# Designing an antibody Fv against an IrrE N-terminal-like domain

The target is an IrrE N-terminal-like domain-containing protein, possibly represented here by a single domain. The site considered includes the first helix of this sequence and nearby strands and loops.

Target sequence: MDELITYLINWGFDHGFGVTFTDQLPTSLAGFSSQKDKAVWINTSWRNKPEYGFVVAHEMGHLIGGDEGINRYSSPSLSIKNEYAANVYGVKLIKNYASRQDIEINNRTAFCQTFGIPLVLADLI

Starting Fv: VH: QVQLVQSGAEVKKPGASVKVSCKAFGYNFTNSFAHWVRQAPGQGLEWVGWILLKLHLTNYAQKFQGRVTMTRDTSISTAYMELSRLRSDDTAVYYCARLSDVGRNFNIWGQGTMVTVSS VL: DIQMTQSPSSVSASVGDRVTIACRASESISSSLNWYQQRPGKAPQLLIYAASTLQSGVPSRFSGSGSGTDFTLTINSLQPEDFATYYCQQGLGRNITFGGGTKLEIK

The two are predicted to dock like this:
Amino acid sequence: MDELITYLINWGFDHGFGVTFTDQLPTSLAGFSSQKDKAVWINTSWRNKPEYGFVVAHEMGHLIGGDEGINRYSSPSLSIKNEYAANVYGVKLIKNYASRQDIEINNRTAFCQTFGIPLVLADLI
Amino acid sequence: QVQLVQSGAEVKKPGASVKVSCKAFGYNFTNSFAHWVRQAPGQGLEWVGWILLKLHLTNYAQKFQGRVTMTRDTSISTAYMELSRLRSDDTAVYYCARLSDVGRNFNIWGQGTMVTVSS
Amino acid sequence: DIQMTQSPSSVSASVGDRVTIACRASESISSSLNWYQQRPGKAPQLLIYAASTLQSGVPSRFSGSGSGTDFTLTINSLQPEDFATYYCQQGLGRNITFGGGTKLEIK
Repeated sequence: MDELITYLINWGFDHGFGVTFTDQLPTSLAGFSSQKDKAVWINTSWRNKPEYGFVVAHEMGHLIGGDEGINRYSSPSLSIKNEYAANVYGVKLIKNYASRQDIEINNRTAFCQTFGIPLVLADLI
Repeated sequence: QVQLVQSGAEVKKPGASVKVSCKAFGYNFTNSFAHWVRQAPGQGLEWVGWILLKLHLTNYAQKFQGRVTMTRDTSISTAYMELSRLRSDDTAVYYCARLSDVGRNFNIWGQGTMVTVSS
Repeated sequence: DIQMTQSPSSVSASVGDRVTIACRASESISSSLNWYQQRPGKAPQLLIYAASTLQSGVPSRFSGSGSGTDFTLTINSLQPEDFATYYCQQGLGRNITFGGGTKLEIK
């Protein structure tokens, strides 16, 4: 997990994106992206801590997709067009990490649990 | 008032280790990246690495891999940098700095800690 | 790593002069370029970020320009407190890199 989050932070830096951690957000908000600031914001007060890596990757998906305004992942339940695209991109980034580390997990549920991906997204593996 | 305060100067022999501290005041250092930058006498600035205190994540410049260890104590808002197997060319002022929440710049710096390595 | 090359390494000038300092990146960094001033015995201080945006409290005689690989810091009408060393820093890559510095000395 620590290596995944470090990889994603550095992936962001390599693409001109910042990563900011804060405890000043409502506990229901996992994070958001700001296209203006070219950065993602991760809420350390969010209660679903095993998913921090996916939250970073999902918010990077918004920046790559050019999504304006506040684009956030606070709940796994809603699919808006931009949110689904950000989920797909986020899973892609984590799969790329696993491939680079020669980590092979052949079970979709186990993959999601290992990398902190919401199980509702298992079909994207 | 936001500031970073570092530990005092150190004199070390080659082969020893040094641990420099950086304590934050006036803001929540726990969620911040603390960067370490050094400057040998009469020389430019050289980035050593960063630590994200909350999650204890670290990233080191390749030059320092295997010799630097960054740690923290979140209960006292303090970051640490330890450099081992010191050489005379590690003589430098070591700064901690905070990366801005917006953009990728260092808007807050500690006062610096002089580390002298001499036989 | 993105290499940053500063020129000149030193410059002598008088109060009231206009000075220009250059910084070149080894690859495009868009506008992710920051400038610092370091007075003797002090920590560096941010002057300009995002190539051209003045940090709060920085006098308007400082300006920055450029994009891509070529960047310039200009100081109009030098003041005594401006005699210091200046560094550029790229903010794009995963590893932070600084220019070698430009020492501005009183003539």

All structures and binding effects here are computed, and only experiments could confirm them. HC and LC mark the binder's heavy and light chains, each numbered sequentially. Every design is built on, and compared with, the best one so far, called the baseline.

## The CDR loops of both chains

Where HC N31M/D101L is made, predicted affinity slips. Both mutations swap polar side chains for hydrophobic ones, in CDR-H1 and CDR-H3. Neither this design nor the starting Fv can be placed reliably on the target, so contacts offer no explanation.

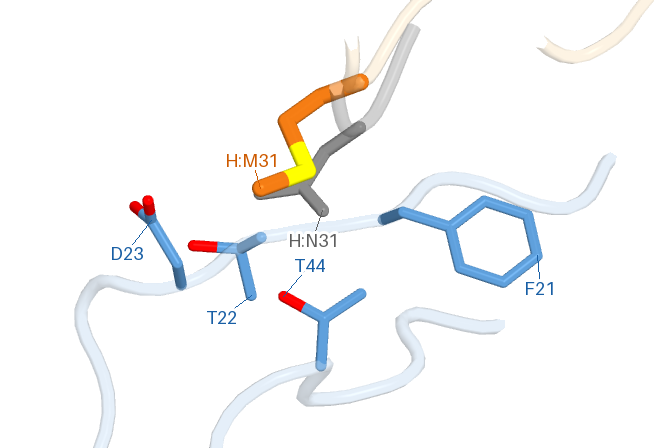
HC N31M is shown with target F21, T22, D23 and T44, with the old side chain gray, the new one orange and the target blue. The close-ups each come from a single predicted structure, whose polar contacts are dashed; a bond that most other predictions lack is treated as absent in the text.

With HC N28R and LC R94N, the complex is predicted to form less readily. CDR-H1 gains a positive charge while CDR-L3 loses one, and the binding geometry stays uncertain.

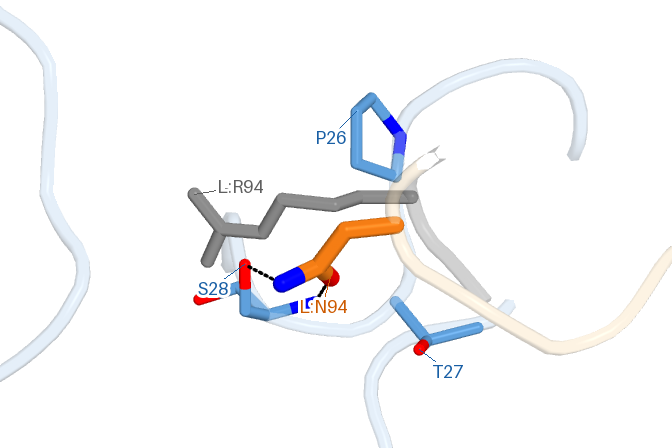
LC R94N is shown with target P26, T27 and S28, the old binder overlaid on the new pose.

The design combining HC F33L and LC R94S is expected to bind less tightly than the baseline. It gives up an aromatic ring in CDR-H1 and the CDR-L3 arginine, again without a dependable pose.

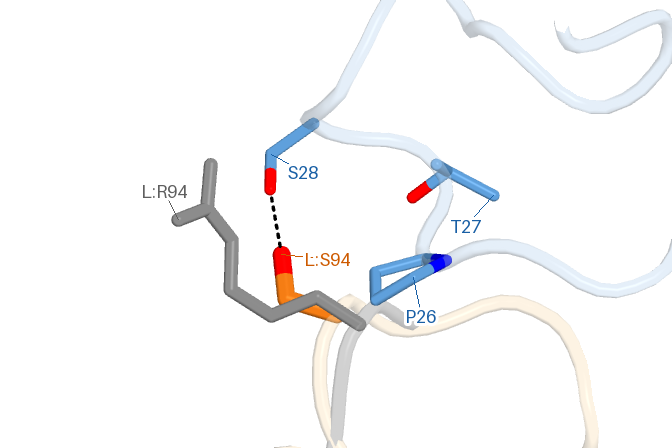
LC R94S is shown with target P26, T27 and S28, the old binder overlaid on the new pose.

Compared with the baseline, HC L55I is judged worse in modelled binding. This CDR-H2 mutation moves a side-chain branch closer to the backbone, but there are no trustworthy contacts to interpret.

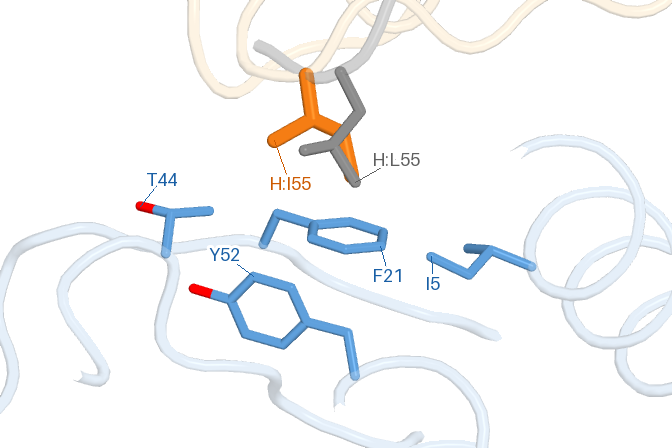
HC L55I is shown with target I5, F21, T44 and Y52.

## CDR-H3 and its neighbours

With HC R104S and LC G93I, the Fv likely ranks below the baseline in predicted binding. CDR-H3 trades a long cation for a small polar group, and CDR-L3 loses a flexible glycine. Placement remains unresolved.

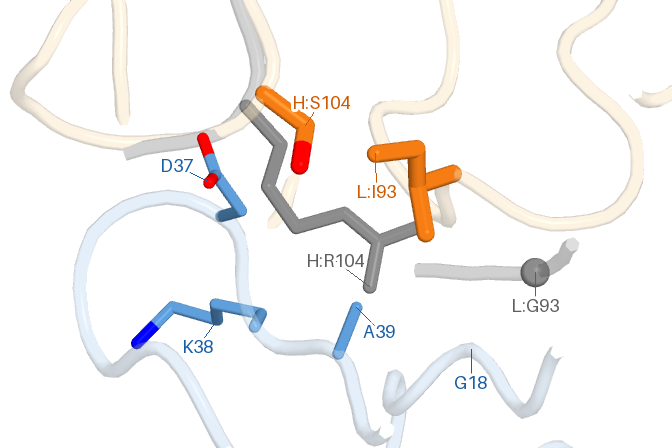
HC R104S and LC G93I are shown with target G18, D37, K38 and A39, the old binder overlaid on the new pose.

Where HC N31D/R104L is made, predicted affinity climbs sharply, and this design becomes the baseline. The Fv now has a well-defined pose. HC L104 rests against target F13, G16 and F17, a largely nonpolar patch that plausibly suits leucine better than arginine or serine. HC D31 packs against and hydrogen-bonds to target T22, despite the like charge of target D23 nearby. Neither mutation can be credited alone.

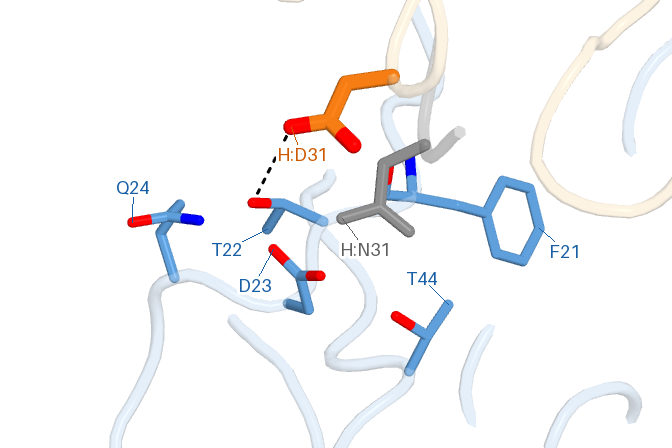
HC N31D is shown with target F21, T22, D23 and Q24.

## CDR-L3, CDR-H2 and the target's first helix and strand

Upon LC R94K, the complex is predicted to form far less readily. The arginine lies against target N10 and makes both a salt bridge and a backbone hydrogen bond with target D14. Lysine keeps the charge, yet the pose becomes unreliable, suggesting that arginine's reach or broad guanidinium group matters.

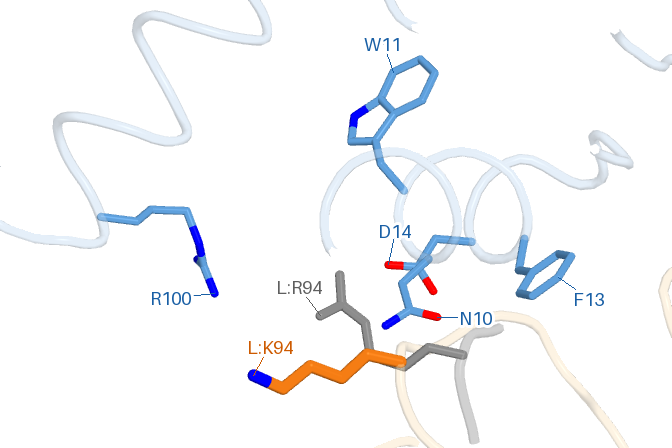
LC R94K is shown with target N10, W11, F13 and D14.

The LC L92G design is expected to bind more tightly than the baseline, and replaces it. The CDR-L3 leucine packs against target D14 and H15, whereas glycine only grazes target F13. Lost packing does not explain a gain, though glycine may relieve crowding or let the loop settle.

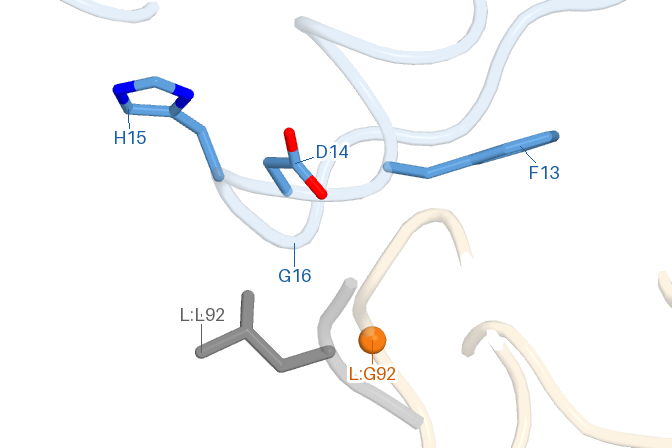
LC L92G is shown with target F13, D14, H15 and G16.

Set against the baseline, HC K54R with LC I96F is judged better in computed binding, and both mutations are carried forward. In CDR-H2, arginine keeps lysine's salt bridge to target D23 and its contact with T44. It adds packing along target F21, T22 and D23, plus a hydrogen bond to the F21 backbone. In CDR-L3, phenylalanine reaches target F13, where isoleucine has no consistent contact. The extra hydrogen-bond donors, the aromatic packing or both could be responsible.

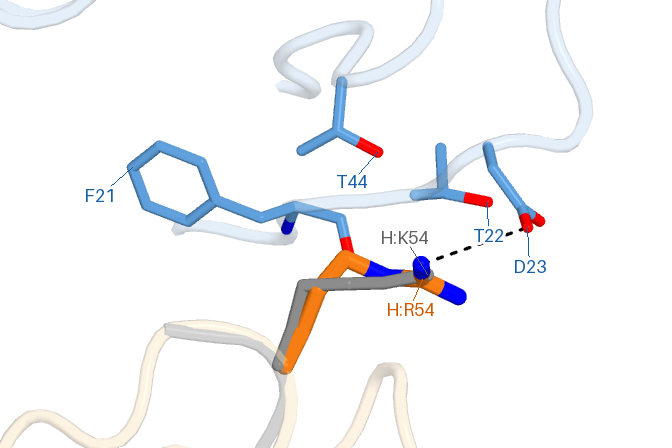
HC K54R is shown with target F21, T22, D23 and T44.

With LC G93E, the Fv likely falls below the baseline in predicted binding. Glycine makes a backbone-to-backbone hydrogen bond with target F13, while glutamate merely brushes target F13 and D14. A side chain may disturb the loop's geometry, and an acidic one may also be repelled by target D14.

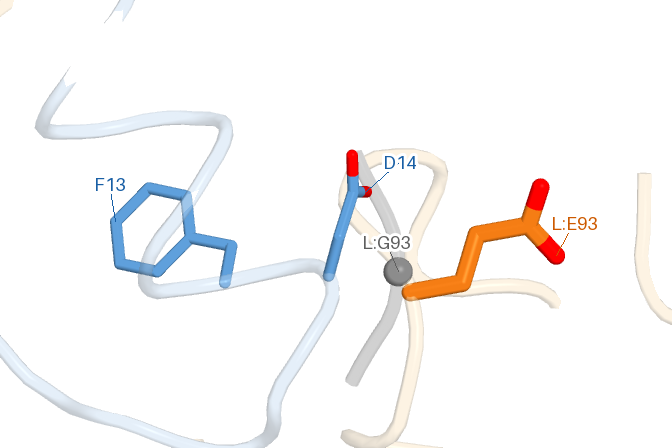
LC G93E is shown with target F13 and D14.

## The heavy-chain face

Where HC D31G/T58H is made, modelled affinity slips. HC G31 loses aspartate's hydrogen bond and packing with target T22, and only skims target T20 and F21. HC position 58, in CDR-H2, has marginal contact with target T6 either way. The loss at T22 is the likelier cause, although the pair does not isolate it.

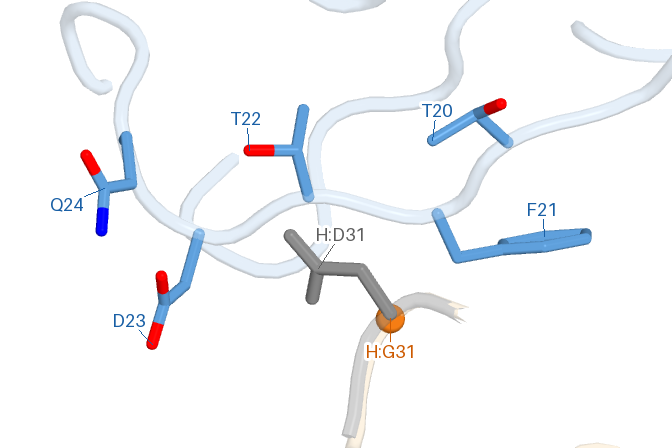
HC D31G is shown with target T20, F21, T22 and D23.

Upon HC F33Y, the complex is predicted to form about as readily, and the baseline stays. Tyrosine preserves the ring's packing against target I9 and F13, and adds contact with target V19 and a hydrogen bond to its backbone. However, HC R54 loses its hydrogen bond to the target F21 backbone, so gain and loss may cancel.

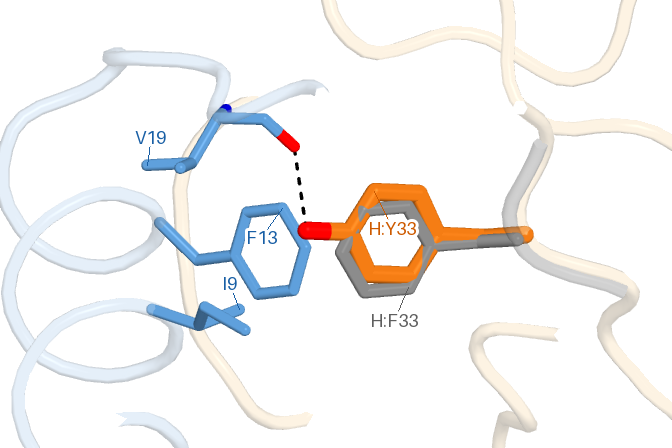
HC F33Y is shown with target I9, F13 and V19.

The HC R54N/L104H design is expected to bind far less tightly than the baseline. Asparagine retains the hydrogen bond to the target F21 backbone but loses arginine's packing and its salt bridge with target D23. The more polar histidine keeps contact with target G16 but not F13 or F17. LC G93 also exchanges its backbone hydrogen bond with target F13 for one with D14. Both heavy-chain mutations may contribute to the drop.

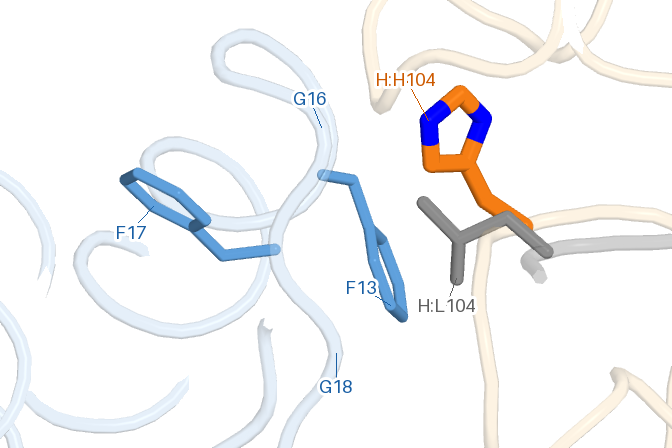
HC L104H is shown with target F13, G16, F17 and G18.

Against the baseline, HC F33M/L104A is judged far worse in computed binding, and no reliable pose remains. Methionine replaces the ring lying against target I9 and F13, while alanine truncates the leucine covering target F13, G16 and F17. Thinning the packing around F13 from both positions plausibly undermines the interface.

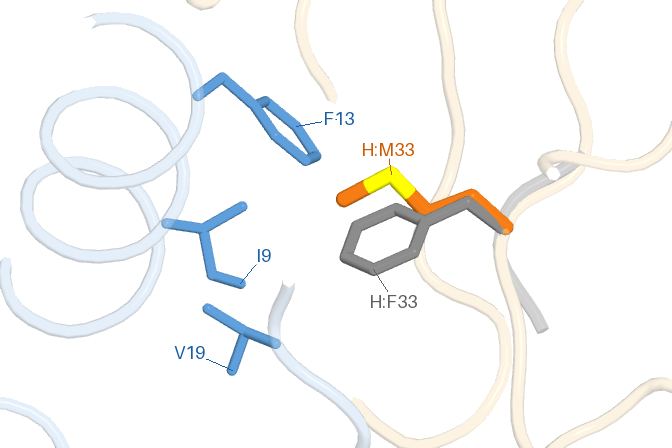
HC F33M is shown with target I9, F13 and V19, the variant overlaid on the earlier design's pose.

With HC D31L/L55V, the Fv likely ranks far below the baseline in predicted binding, and its placement becomes uncertain. Leucine cannot reproduce aspartate's hydrogen bond to target T22, and valine shortens the side chain resting on target F21. Their separate effects are unknown.

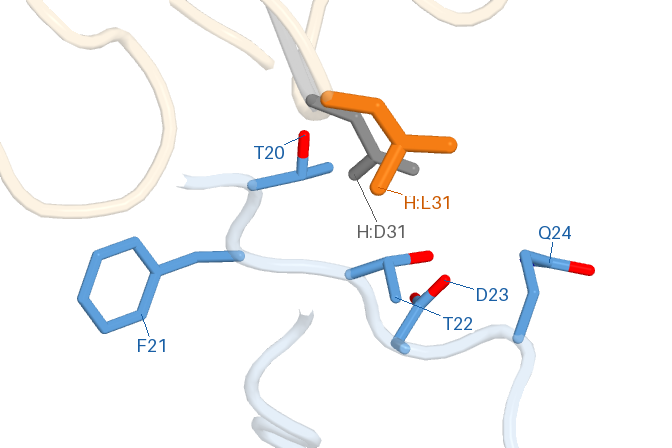
HC D31L is shown with target T20, F21, T22 and D23, the variant overlaid on the earlier design's pose.

## The whole interface

The best design carries HC N31D/K54R/R104L and LC L92G/I96F. Its predicted binding is far better than the starting Fv's, and its interface is modelled with confidence.

Final Fv: VH: QVQLVQSGAEVKKPGASVKVSCKAFGYNFTDSFAHWVRQAPGQGLEWVGWILLRLHLTNYAQKFQGRVTMTRDTSISTAYMELSRLRSDDTAVYYCARLSDVGLNFNIWGQGTMVTVSS VL: DIQMTQSPSSVSASVGDRVTIACRASESISSSLNWYQQRPGKAPQLLIYAASTLQSGVPSRFSGSGSGTDFTLTINSLQPEDFATYYCQQGGGRNFTFGGGTKLEIK

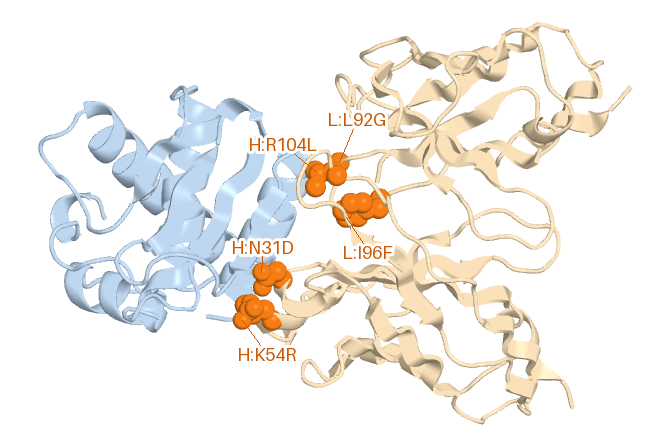
The final complex is shown with the target pale blue, the binder pale orange and side chains that differ from the start as orange spheres.

The predictions favor aromatic and sizeable aliphatic side chains around target F13, supplied by HC F33, W50, L99 and L104 and LC F96. Tyrosine serves about equally at HC position 33. Hydrophobic packing continues through HC L52 and L55 on target F21, and HC V102 on target D37 and W41.

Around this core, they favor arginines at HC 54 and LC 94, paired with target D23 and D14 respectively, and a hydrogen-bonding side chain at HC 31 for target T22. HC W50 and N59 hydrogen-bond to target N10, and glycine is preferred at LC 92 and 93.

They disfavor lysine at LC 94 and glutamate at LC 93. Judging from paired mutations only, they also disfavor small or polar residues at HC 104, loss of the ring at HC 33, and loss of the polar group at HC 31.